Student: What is the target, and where is its site?

Tutor: It is an abasic site processing protein from Alphaproteobacteria. The site is an exposed strand edge beside a hydrophobic patch, bordered by charged residues.

Student: Here are the sequences.

Target: MEPVEEVRPTDPARAVRALNDAEAELAQMRFGFPPPAPKRPPVINFRSEGRRFGNGPTSGRALVPVSGFYEFTGDKYPKTRWLLRGADAEPLALAALWRAGPDGDAFSLLTAEPGPDVAPYHSRGVLPLPPDRWADWLFDRVEASELLIPPPAGTLVAEAAPRPGK

Starting binder: MRERVLERREVEYEEDGERSTFELELIDRRDDDDDDDDDLSKYVVRVKFIDGGPGRVFLRALLRLWDELRRRR

Here is the predicted structure of the unmutated complex.
Amino acid sequence: MEPVEEVRPTDPARAVRALNDAEAELAQMRFGFPPPAPKRPPVINFRSEGRRFGNGPTSGRALVPVSGFYEFTGDKYPKTRWLLRGADAEPLALAALWRAGPDGDAFSLLTAEPGPDVAPYHSRGVLPLPPDRWADWLFDRVEASELLIPPPAGTLVAEAAPRPGK
Amino acid sequence: MRERVLERREVEYEEDGERSTFELELIDRRDDDDDDDDDLSKYVVRVKFIDGGPGRVFLRALLRLWDELRRRR
Repeated sequence: MEPVEEVRPTDPARAVRALNDAEAELAQMRFGFPPPAPKRPPVINFRSEGRRFGNGPTSGRALVPVSGFYEFTGDKYPKTRWLLRGADAEPLALAALWRAGPDGDAFSLLTAEPGPDVAPYHSRGVLPLPPDRWADWLFDRVEASELLIPPPAGTLVAEAAPRPGK
Repeated sequence: MRERVLERREVEYEEDGERSTFELELIDRRDDDDDDDDDLSKYVVRVKFIDGGPGRVFLRALLRLWDELRRRR
């Protein structure tokens, strides 16, 4: 089995966005919105609570397919790294926003309070959406507040995933 | 900028009592004279949902076609 390469901030990745009510596309996009100011990090996470998210010509809702995602625990270095992925071993589709920019399209992952599977590992969680709600999100058919909720217990499993070497 | 359809696939399936039909197109958006790099930024996989919407079979088919693009360059 070949190892899966880690996607880091500013790396190219892939995201799905709607083109209209019946069409969508998967395209390469940069992971992270441009920094809001010099010497600031790119914006890779975007808080979802209390906000509206709609589709437009230069920005909109996206789904980011991933095999899993990492979380880190511990107050001191080195922190423990955990790989979280779907309990059914299927790819996840994370809720995201995309934006056009001067250097091409970029996406940022939406976050909310952690659900029961993430809470032991972090105080914020990315939002894997259930397959039966992908259309509602992607095509802007349902309000974000109904969709951007942590998945129920049992959706994700975690395992320790130490970094190679050192 | 021009779009050329390199591949087209139509998929029809039933899963969990849901029937879906969708068409995937692998599209090359490179200019004829701009062939410096064989990177993925000039390609998209476009989907048209004919019946139903995105589900697990759709996502697997989408990712499979993308992986085939990466291997071909």

How do they meet?

Tutor: The binder's third strand pairs with the target's strand edge, while its helix covers the patch. Every structure and binding verdict here comes from computation, with nothing measured. Mutations always alter the binder, and each candidate is built on and compared with the best design so far.

Student: What about p.Ser41Tyr, p.Pro54Glu and p.Arg56Val? Ser41 grazes target Gln28, Pro54 rests on target Trp134, Ala135 and Phe139, and Arg56 on target Pro131.

Tutor: Computed binding goes down sharply. Tyr41 meets target Pro12 and Gln28, Val56 keeps Pro131, and Glu54 forms a salt bridge with target Arg141. That may not repay the loss of proline's hydrophobic contacts.

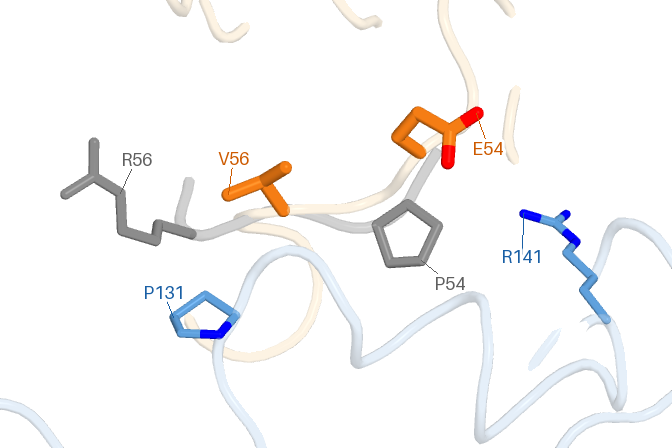
Mutations p.Pro54Glu and p.Arg56Val near target Pro131 and Arg141, with the old binder overlaid on the new pose, old side chains gray, new ones orange and target residues blue. In every panel, a dashed line is a polar contact in that particular model; the text follows the consensus of the predictions, so the two can differ.

Student: And p.Val47Ala? This strand valine touches target Ala24 and shares a backbone hydrogen bond with it.

Tutor: It ranks higher and becomes the best design so far. The backbone bond stays, and binder Phe58 now reaches Ala24. A smaller side chain may let neighbors settle, though contacts also disappear elsewhere.

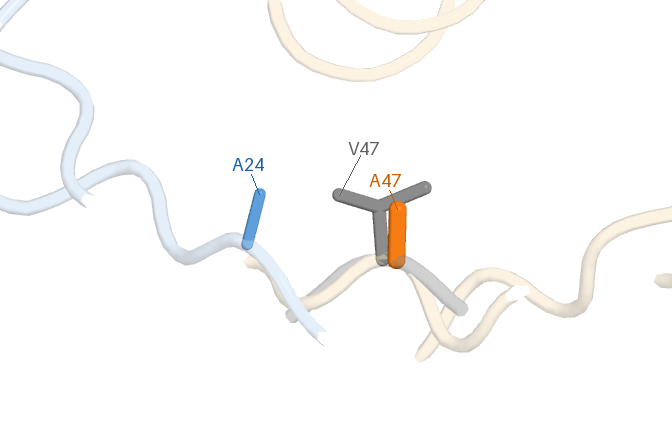
Mutation p.Val47Ala beside target Ala24.

Student: How about p.Val45Ile, p.Lys48Arg and p.Asp51Glu? In that strand, Val45 bonds to target Leu26 through the backbone, Lys48 touches target Glu23, and Asp51 has no steady partner.

Tutor: Computed binding goes up, so all three carry forward. Ile45 adds side-chain contact with Leu26, Arg48 keeps Glu23, and Glu51 stays free. Binder Arg56 also gains a salt bridge to target Asp88. Isoleucine's extra carbon plausibly helps, but its effect isn't isolated.

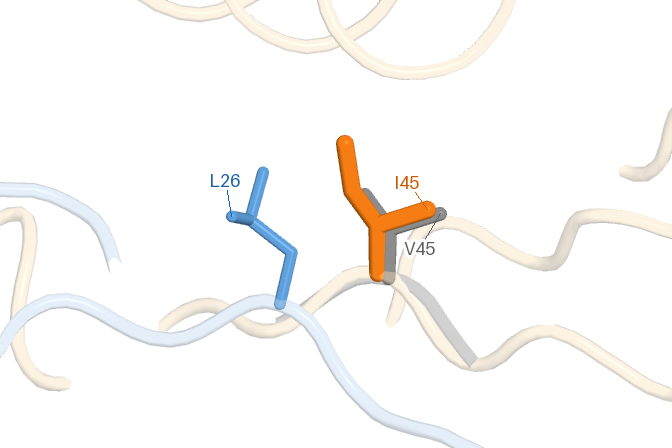
Mutation p.Val45Ile beside target Leu26.

Student: What of p.Leu40Pro, p.Val44Thr and p.Ile45Val? Leu40 brushes target Gln28, Val44 lies against target Glu25 and Ala27, and Ile45 against target Leu26.

Tutor: The set is predicted to weaken binding greatly. Pro40 loses touch, Thr44 only skims the target strand, and Val45 keeps just its backbone bond. Thinner packing along the paired strands probably costs.

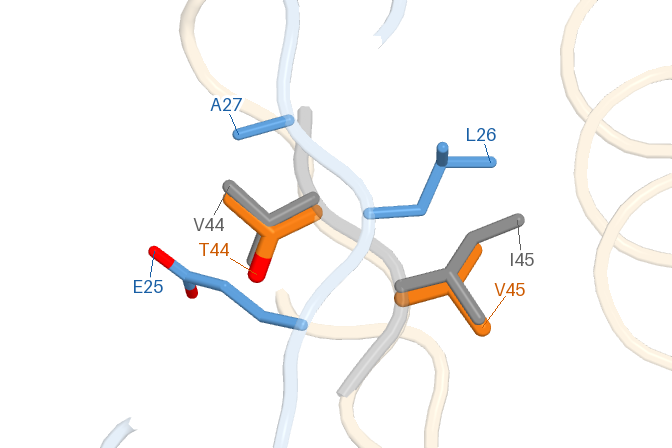
Mutations p.Ile45Val and p.Val44Thr opposite target Glu25, Leu26 and Ala27.

Student: Consider p.Val44Trp, p.Arg46Lys, p.Ala47Phe and p.Trp66Leu. Val44 meets target Glu25 and Ala27; Arg46 touches target Leu19 and pairs with Glu25; Ala47 bonds to target Ala24; helix residue Trp66 covers target Arg14 and Leu26.

Tutor: This candidate ranks far lower. Trp44 loses Ala27, Lys46 loses the salt bridge, Phe47 presses against Glu25 and Leu26, and Leu66 keeps its partners. Bulky rings may crowd the strand pairing.

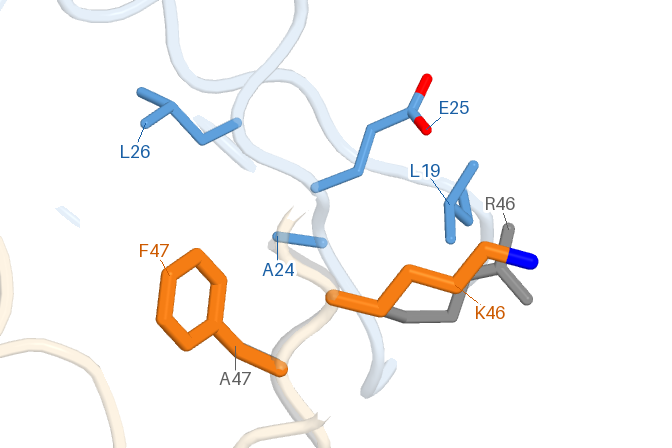
Mutations p.Ala47Phe and p.Arg46Lys near target Leu19, Ala24, Glu25 and Leu26.

Student: And p.Val44Leu, p.Leu59Ile, p.Arg60Glu and p.Asp67Glu? Val44 has those same neighbors. In the helix, Leu59 contacts target Pro65 and Trp134, while Arg60 and Asp67 form salt bridges with target Glu90 and Arg14, respectively.

Tutor: Computed binding goes down. Leu44 keeps its contacts, but Ile59 loses Pro65 and both bridges vanish, with Glu67 landing near target Met1 and the like-charged Glu2. Poorer charge matching is a likely contributor.

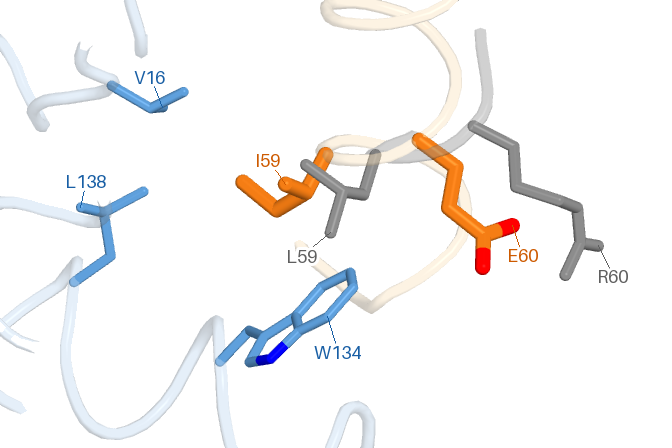
Mutations p.Leu59Ile and p.Arg60Glu, with the old binder overlaid on the new pose, and target Val16, Trp134 and Leu138.

Student: What happens with p.Ile45Phe, p.Gly55Met, p.Arg60Lys and p.Trp66Asp? Ile45 and Trp66 share target Leu26, Trp66 also covers target Arg14, Gly55 skims target Trp134, and Arg60 pairs with target Glu90.

Tutor: It ranks much lower, and the modelled arrangement is too uncertain to read contacts from. Replacing a large aromatic with a charge beside Leu26 is one suspect.

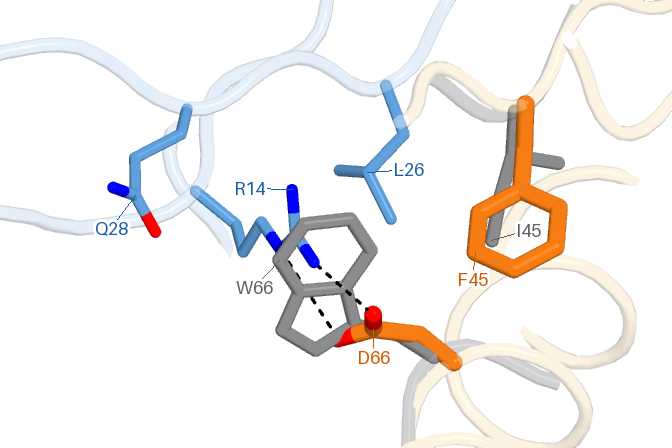
Mutations p.Trp66Asp and p.Ile45Phe with target Arg14, Leu26 and Gln28.

Student: How about p.Ala47Ser, p.Pro54Ile, p.Arg56Ala and p.Asp67Gln? Ala47 bonds to target Ala24, and Pro54 rests on target Trp134, Ala135 and Phe139. Arg56 bridges to target Asp88 and touches Glu90 and Pro131; Asp67 pairs with target Arg14.

Tutor: Together they are predicted to weaken binding. Ser47 and Ile54 preserve their contacts, whereas Ala56 and Gln67 hardly reach the target, suggesting that the lost salt bridges matter.

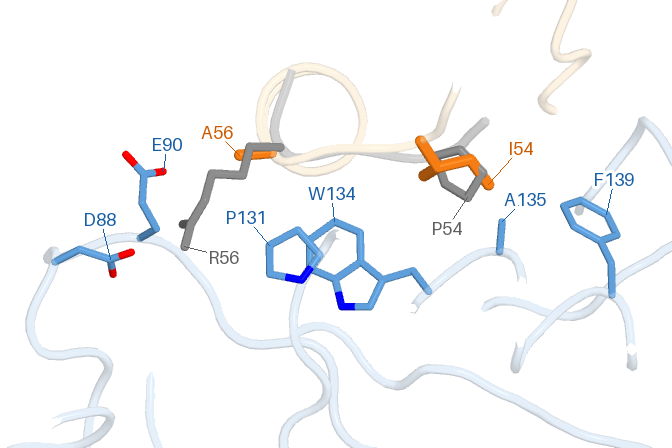
Mutations p.Pro54Ile and p.Arg56Ala near target Asp88, Glu90, Pro131, Trp134, Ala135 and Phe139.

Student: And p.Ala47Phe, p.Leu59Ala and p.Leu62Ile? Ala47 bonds to target Ala24, Leu59 meets target Pro65 and Trp134, and Leu62 meets target Leu26.

Tutor: Computed binding goes down steeply, with no reliable placement of the binder. Crowding at 47 and a cavity at 59 are possible causes.

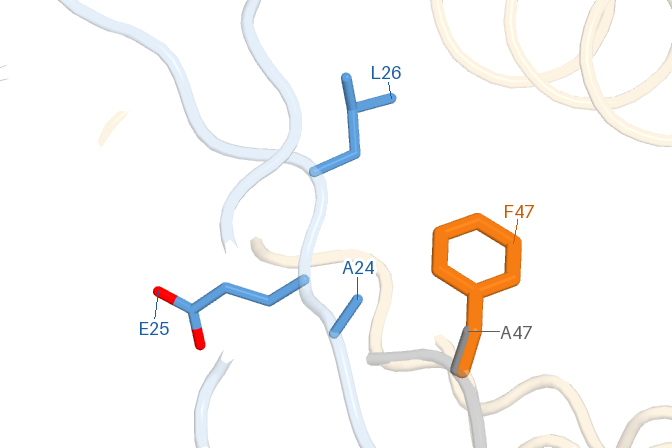
Mutation p.Ala47Phe with target Ala24, Glu25 and Leu26.

Student: What about p.Ile45Thr, p.Gly55Ser, p.Leu62Gln and p.Leu63Gln? Ile45 and Leu62 touch target Leu26, Gly55 grazes target Trp134, and Leu63 lies on target Pro65 and Pro91.

Tutor: That ranks far lower. Ser55 and Gln62 keep their neighbors, but Thr45 retains only its backbone bond, and Gln63 trades the prolines for a hydrogen bond to target Arg14. Polar groups probably suit this greasy surface poorly.

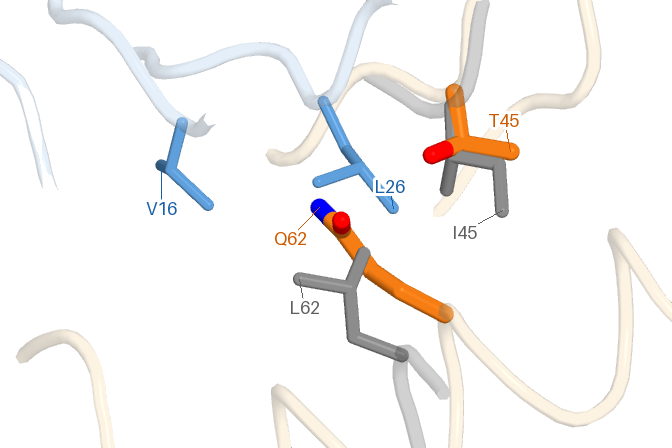
Mutations p.Ile45Thr and p.Leu62Gln near target Val16 and Leu26.

Student: And p.Tyr13Ala, in the first strand, with no steady target contact?

Tutor: Computed binding is essentially unchanged, so it isn't kept. Ala13 has no partner either, consistent with a position outside the interface.

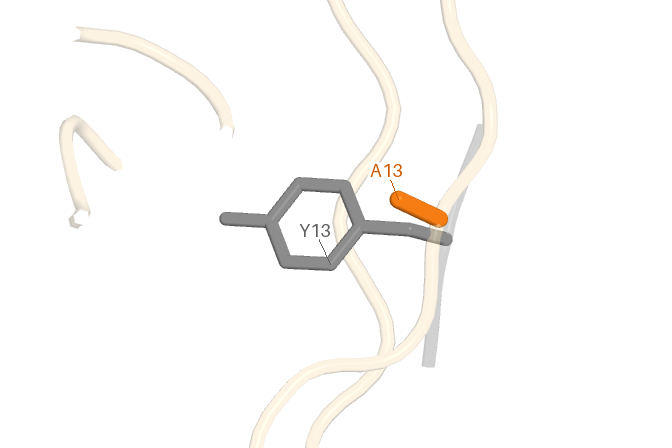
Mutation p.Tyr13Ala, with no target residue close enough to draw.

Student: What of p.Glu23Val in the second strand, plus p.Asp31Pro, p.Asp37Pro and p.Gly53Glu in loops? None of these holds a target contact either.

Tutor: They are predicted to strengthen binding, giving a new best design so far. Only Glu53 engages, touching target Ala135 and forming a salt bridge with target Arg141, while binder Pro54 keeps Ala135 and Phe139 but loses Trp134. The bridge may help, and the new prolines may stiffen their loop; the credit can't be divided.

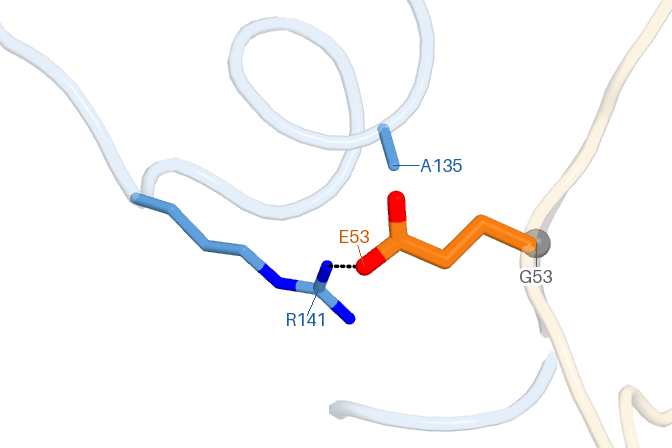
Mutation p.Gly53Glu beside target Ala135 and Arg141.

Student: How does p.Leu59Trp fare? The leucine sits against target Pro65 and Trp134.

Tutor: It ranks about level, so leucine stays. Trp59 additionally reaches target Val16, Leu63 and Ala93, but binder Ile45 loses its packing against target Leu26. Gains and losses may cancel.

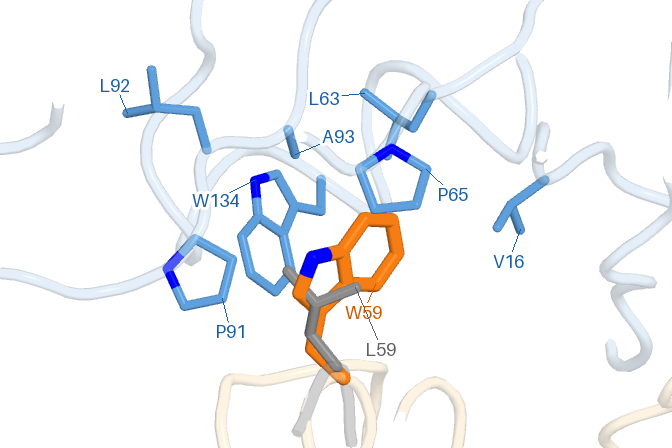
Mutation p.Leu59Trp among target Val16, Leu63, Pro65, Pro91, Leu92, Ala93 and Trp134.

Student: And p.Arg29Gln? This loop arginine lies near the like-charged target Arg17.

Tutor: Computed binding scarcely moves, and Arg29 remains. Gln29 escapes that pairing and just brushes target Glu25, so the repulsion seems minor.

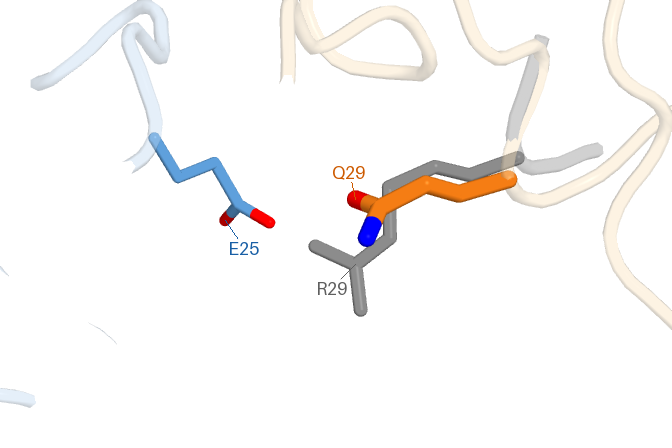
Mutation p.Arg29Gln near target Glu25.

Student: What about p.Arg46Lys alone? Arg46 touches target Leu19 and bridges to target Glu25.

Tutor: The ranking is much the same, so arginine stays. Lys46 keeps Leu19 and bridges to target Glu23 instead. Either long, positive side chain appears to serve.

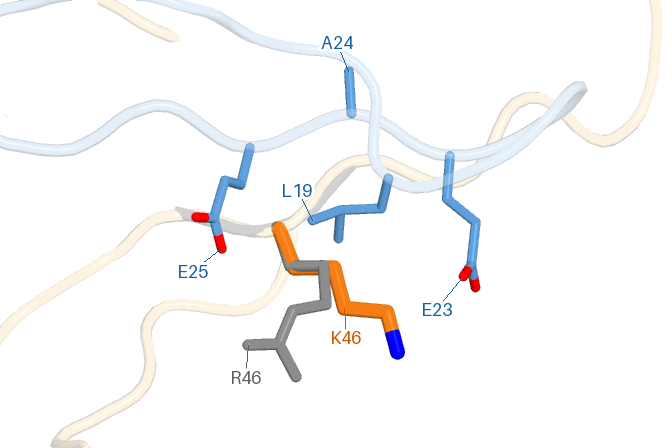
Mutation p.Arg46Lys with target Leu19, Glu23, Ala24 and Glu25.

Student: And p.Asp39Glu, p.Arg46Phe, p.Leu59Tyr and p.Leu62Phe? Asp39 grazes target Gln28, Arg46 holds target Leu19 and Glu25, Leu59 meets target Pro65 and Trp134, and Leu62 meets target Leu26.

Tutor: A large drop in computed binding follows. Glu39 loses contact, Phe46 cannot form a salt bridge, Tyr59 swaps Pro65 for target Ala93, and Phe62 adds target Val16 and Glu25. The lost charge or the combined bulk could be responsible.

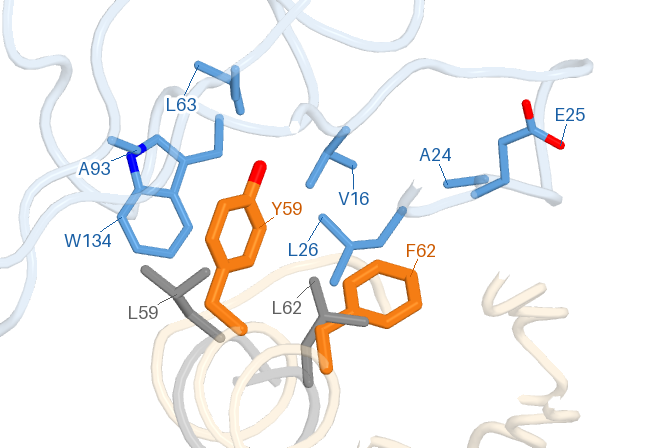
Mutations p.Leu59Tyr and p.Leu62Phe near target Val16, Leu26, Ala93 and Trp134.

Student: How about p.Val44Asn, p.Leu59Ile, p.Trp66Gln and p.Arg70Asn? Val44 touches target Glu25 and Ala27, Leu59 target Pro65 and Trp134, and Trp66 target Arg14 and Leu26. Arg70 pairs with target Glu5.

Tutor: These are predicted to weaken binding substantially. Asn44 and Gln66 gain hydrogen bonds to Glu25 and Arg14, respectively, but Gln66 leaves Leu26, Ile59 leaves Pro65, and the salt bridges from binder positions 67 and 70 disappear. The new bonds apparently cannot compensate.

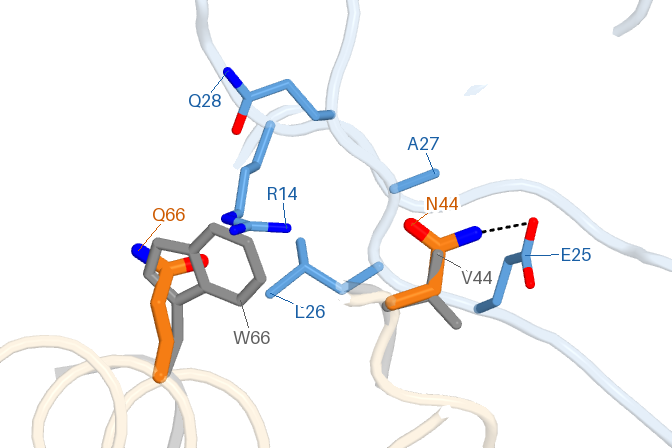
Mutations p.Val44Asn and p.Trp66Gln near target Arg14, Glu25, Leu26, Ala27 and Gln28.

Student: And p.Thr21Ala, p.Ala47Val, p.Glu51Arg and p.Ala61Ser? Only Ala47 has a steady contact, its backbone bond to target Ala24.

Tutor: It ranks about the same and isn't adopted. Val47 touches Ala24 again, while the others stay free. Alanine's earlier advantage may therefore depend on context.

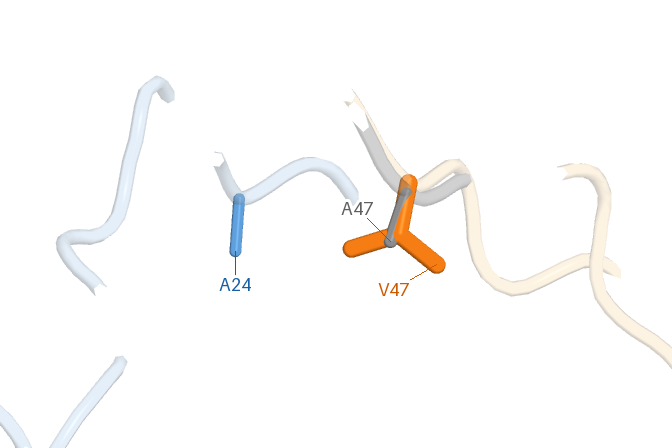
Mutation p.Ala47Val beside target Ala24.

Student: Which design comes out best overall?

Tutor: The one combining p.Glu23Val, p.Asp31Pro, p.Asp37Pro, p.Val45Ile, p.Val47Ala, p.Lys48Arg, p.Asp51Glu and p.Gly53Glu. It ranks far higher than the start, with a confidently predicted interface.

Its sequence: MRERVLERREVEYEEDGERSTFVLELIDRRPDDDDDPDDLSKYVIRARFIEGEPGRVFLRALLRLWDELRRRR

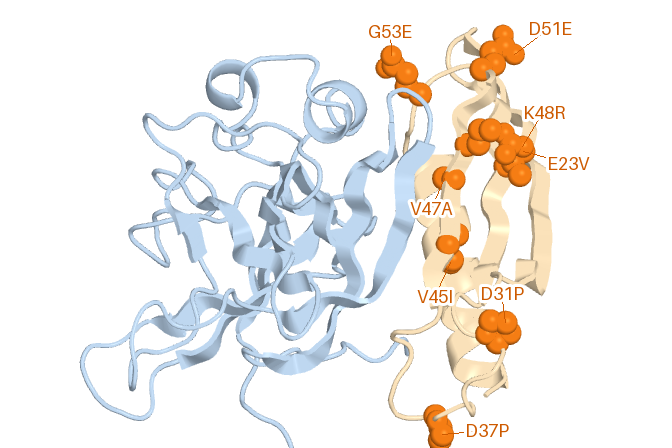
The whole final complex, target pale blue and binder pale orange, with side chains that differ from the start as orange spheres.

Student: So what does this target want from a binder?

Tutor: The predictions favor a strand whose positions 45, 47 and 49 make backbone bonds to target Leu26, Ala24 and Ala22. On the binder, that goes with valine at 44, isoleucine at 45, arginine or lysine at 46, and alanine or valine at 47. They also favor nonpolar cover from binder Phe49, Pro54, Leu59, Leu62, Leu63 and Trp66, with tryptophan tolerated at 59.

Around the rim, they favor complementary charges: binder Glu53 and Asp67 facing target Arg141 and Arg14, and binder Arg56, Arg60 and Arg70 facing target Asp88, Glu90 and Glu5. They disfavor bulky rings at 44, 45 and 47, polar replacements over the hydrophobic patch, and loss of the rim's salt bridges, though those warnings rest on mutations made in groups.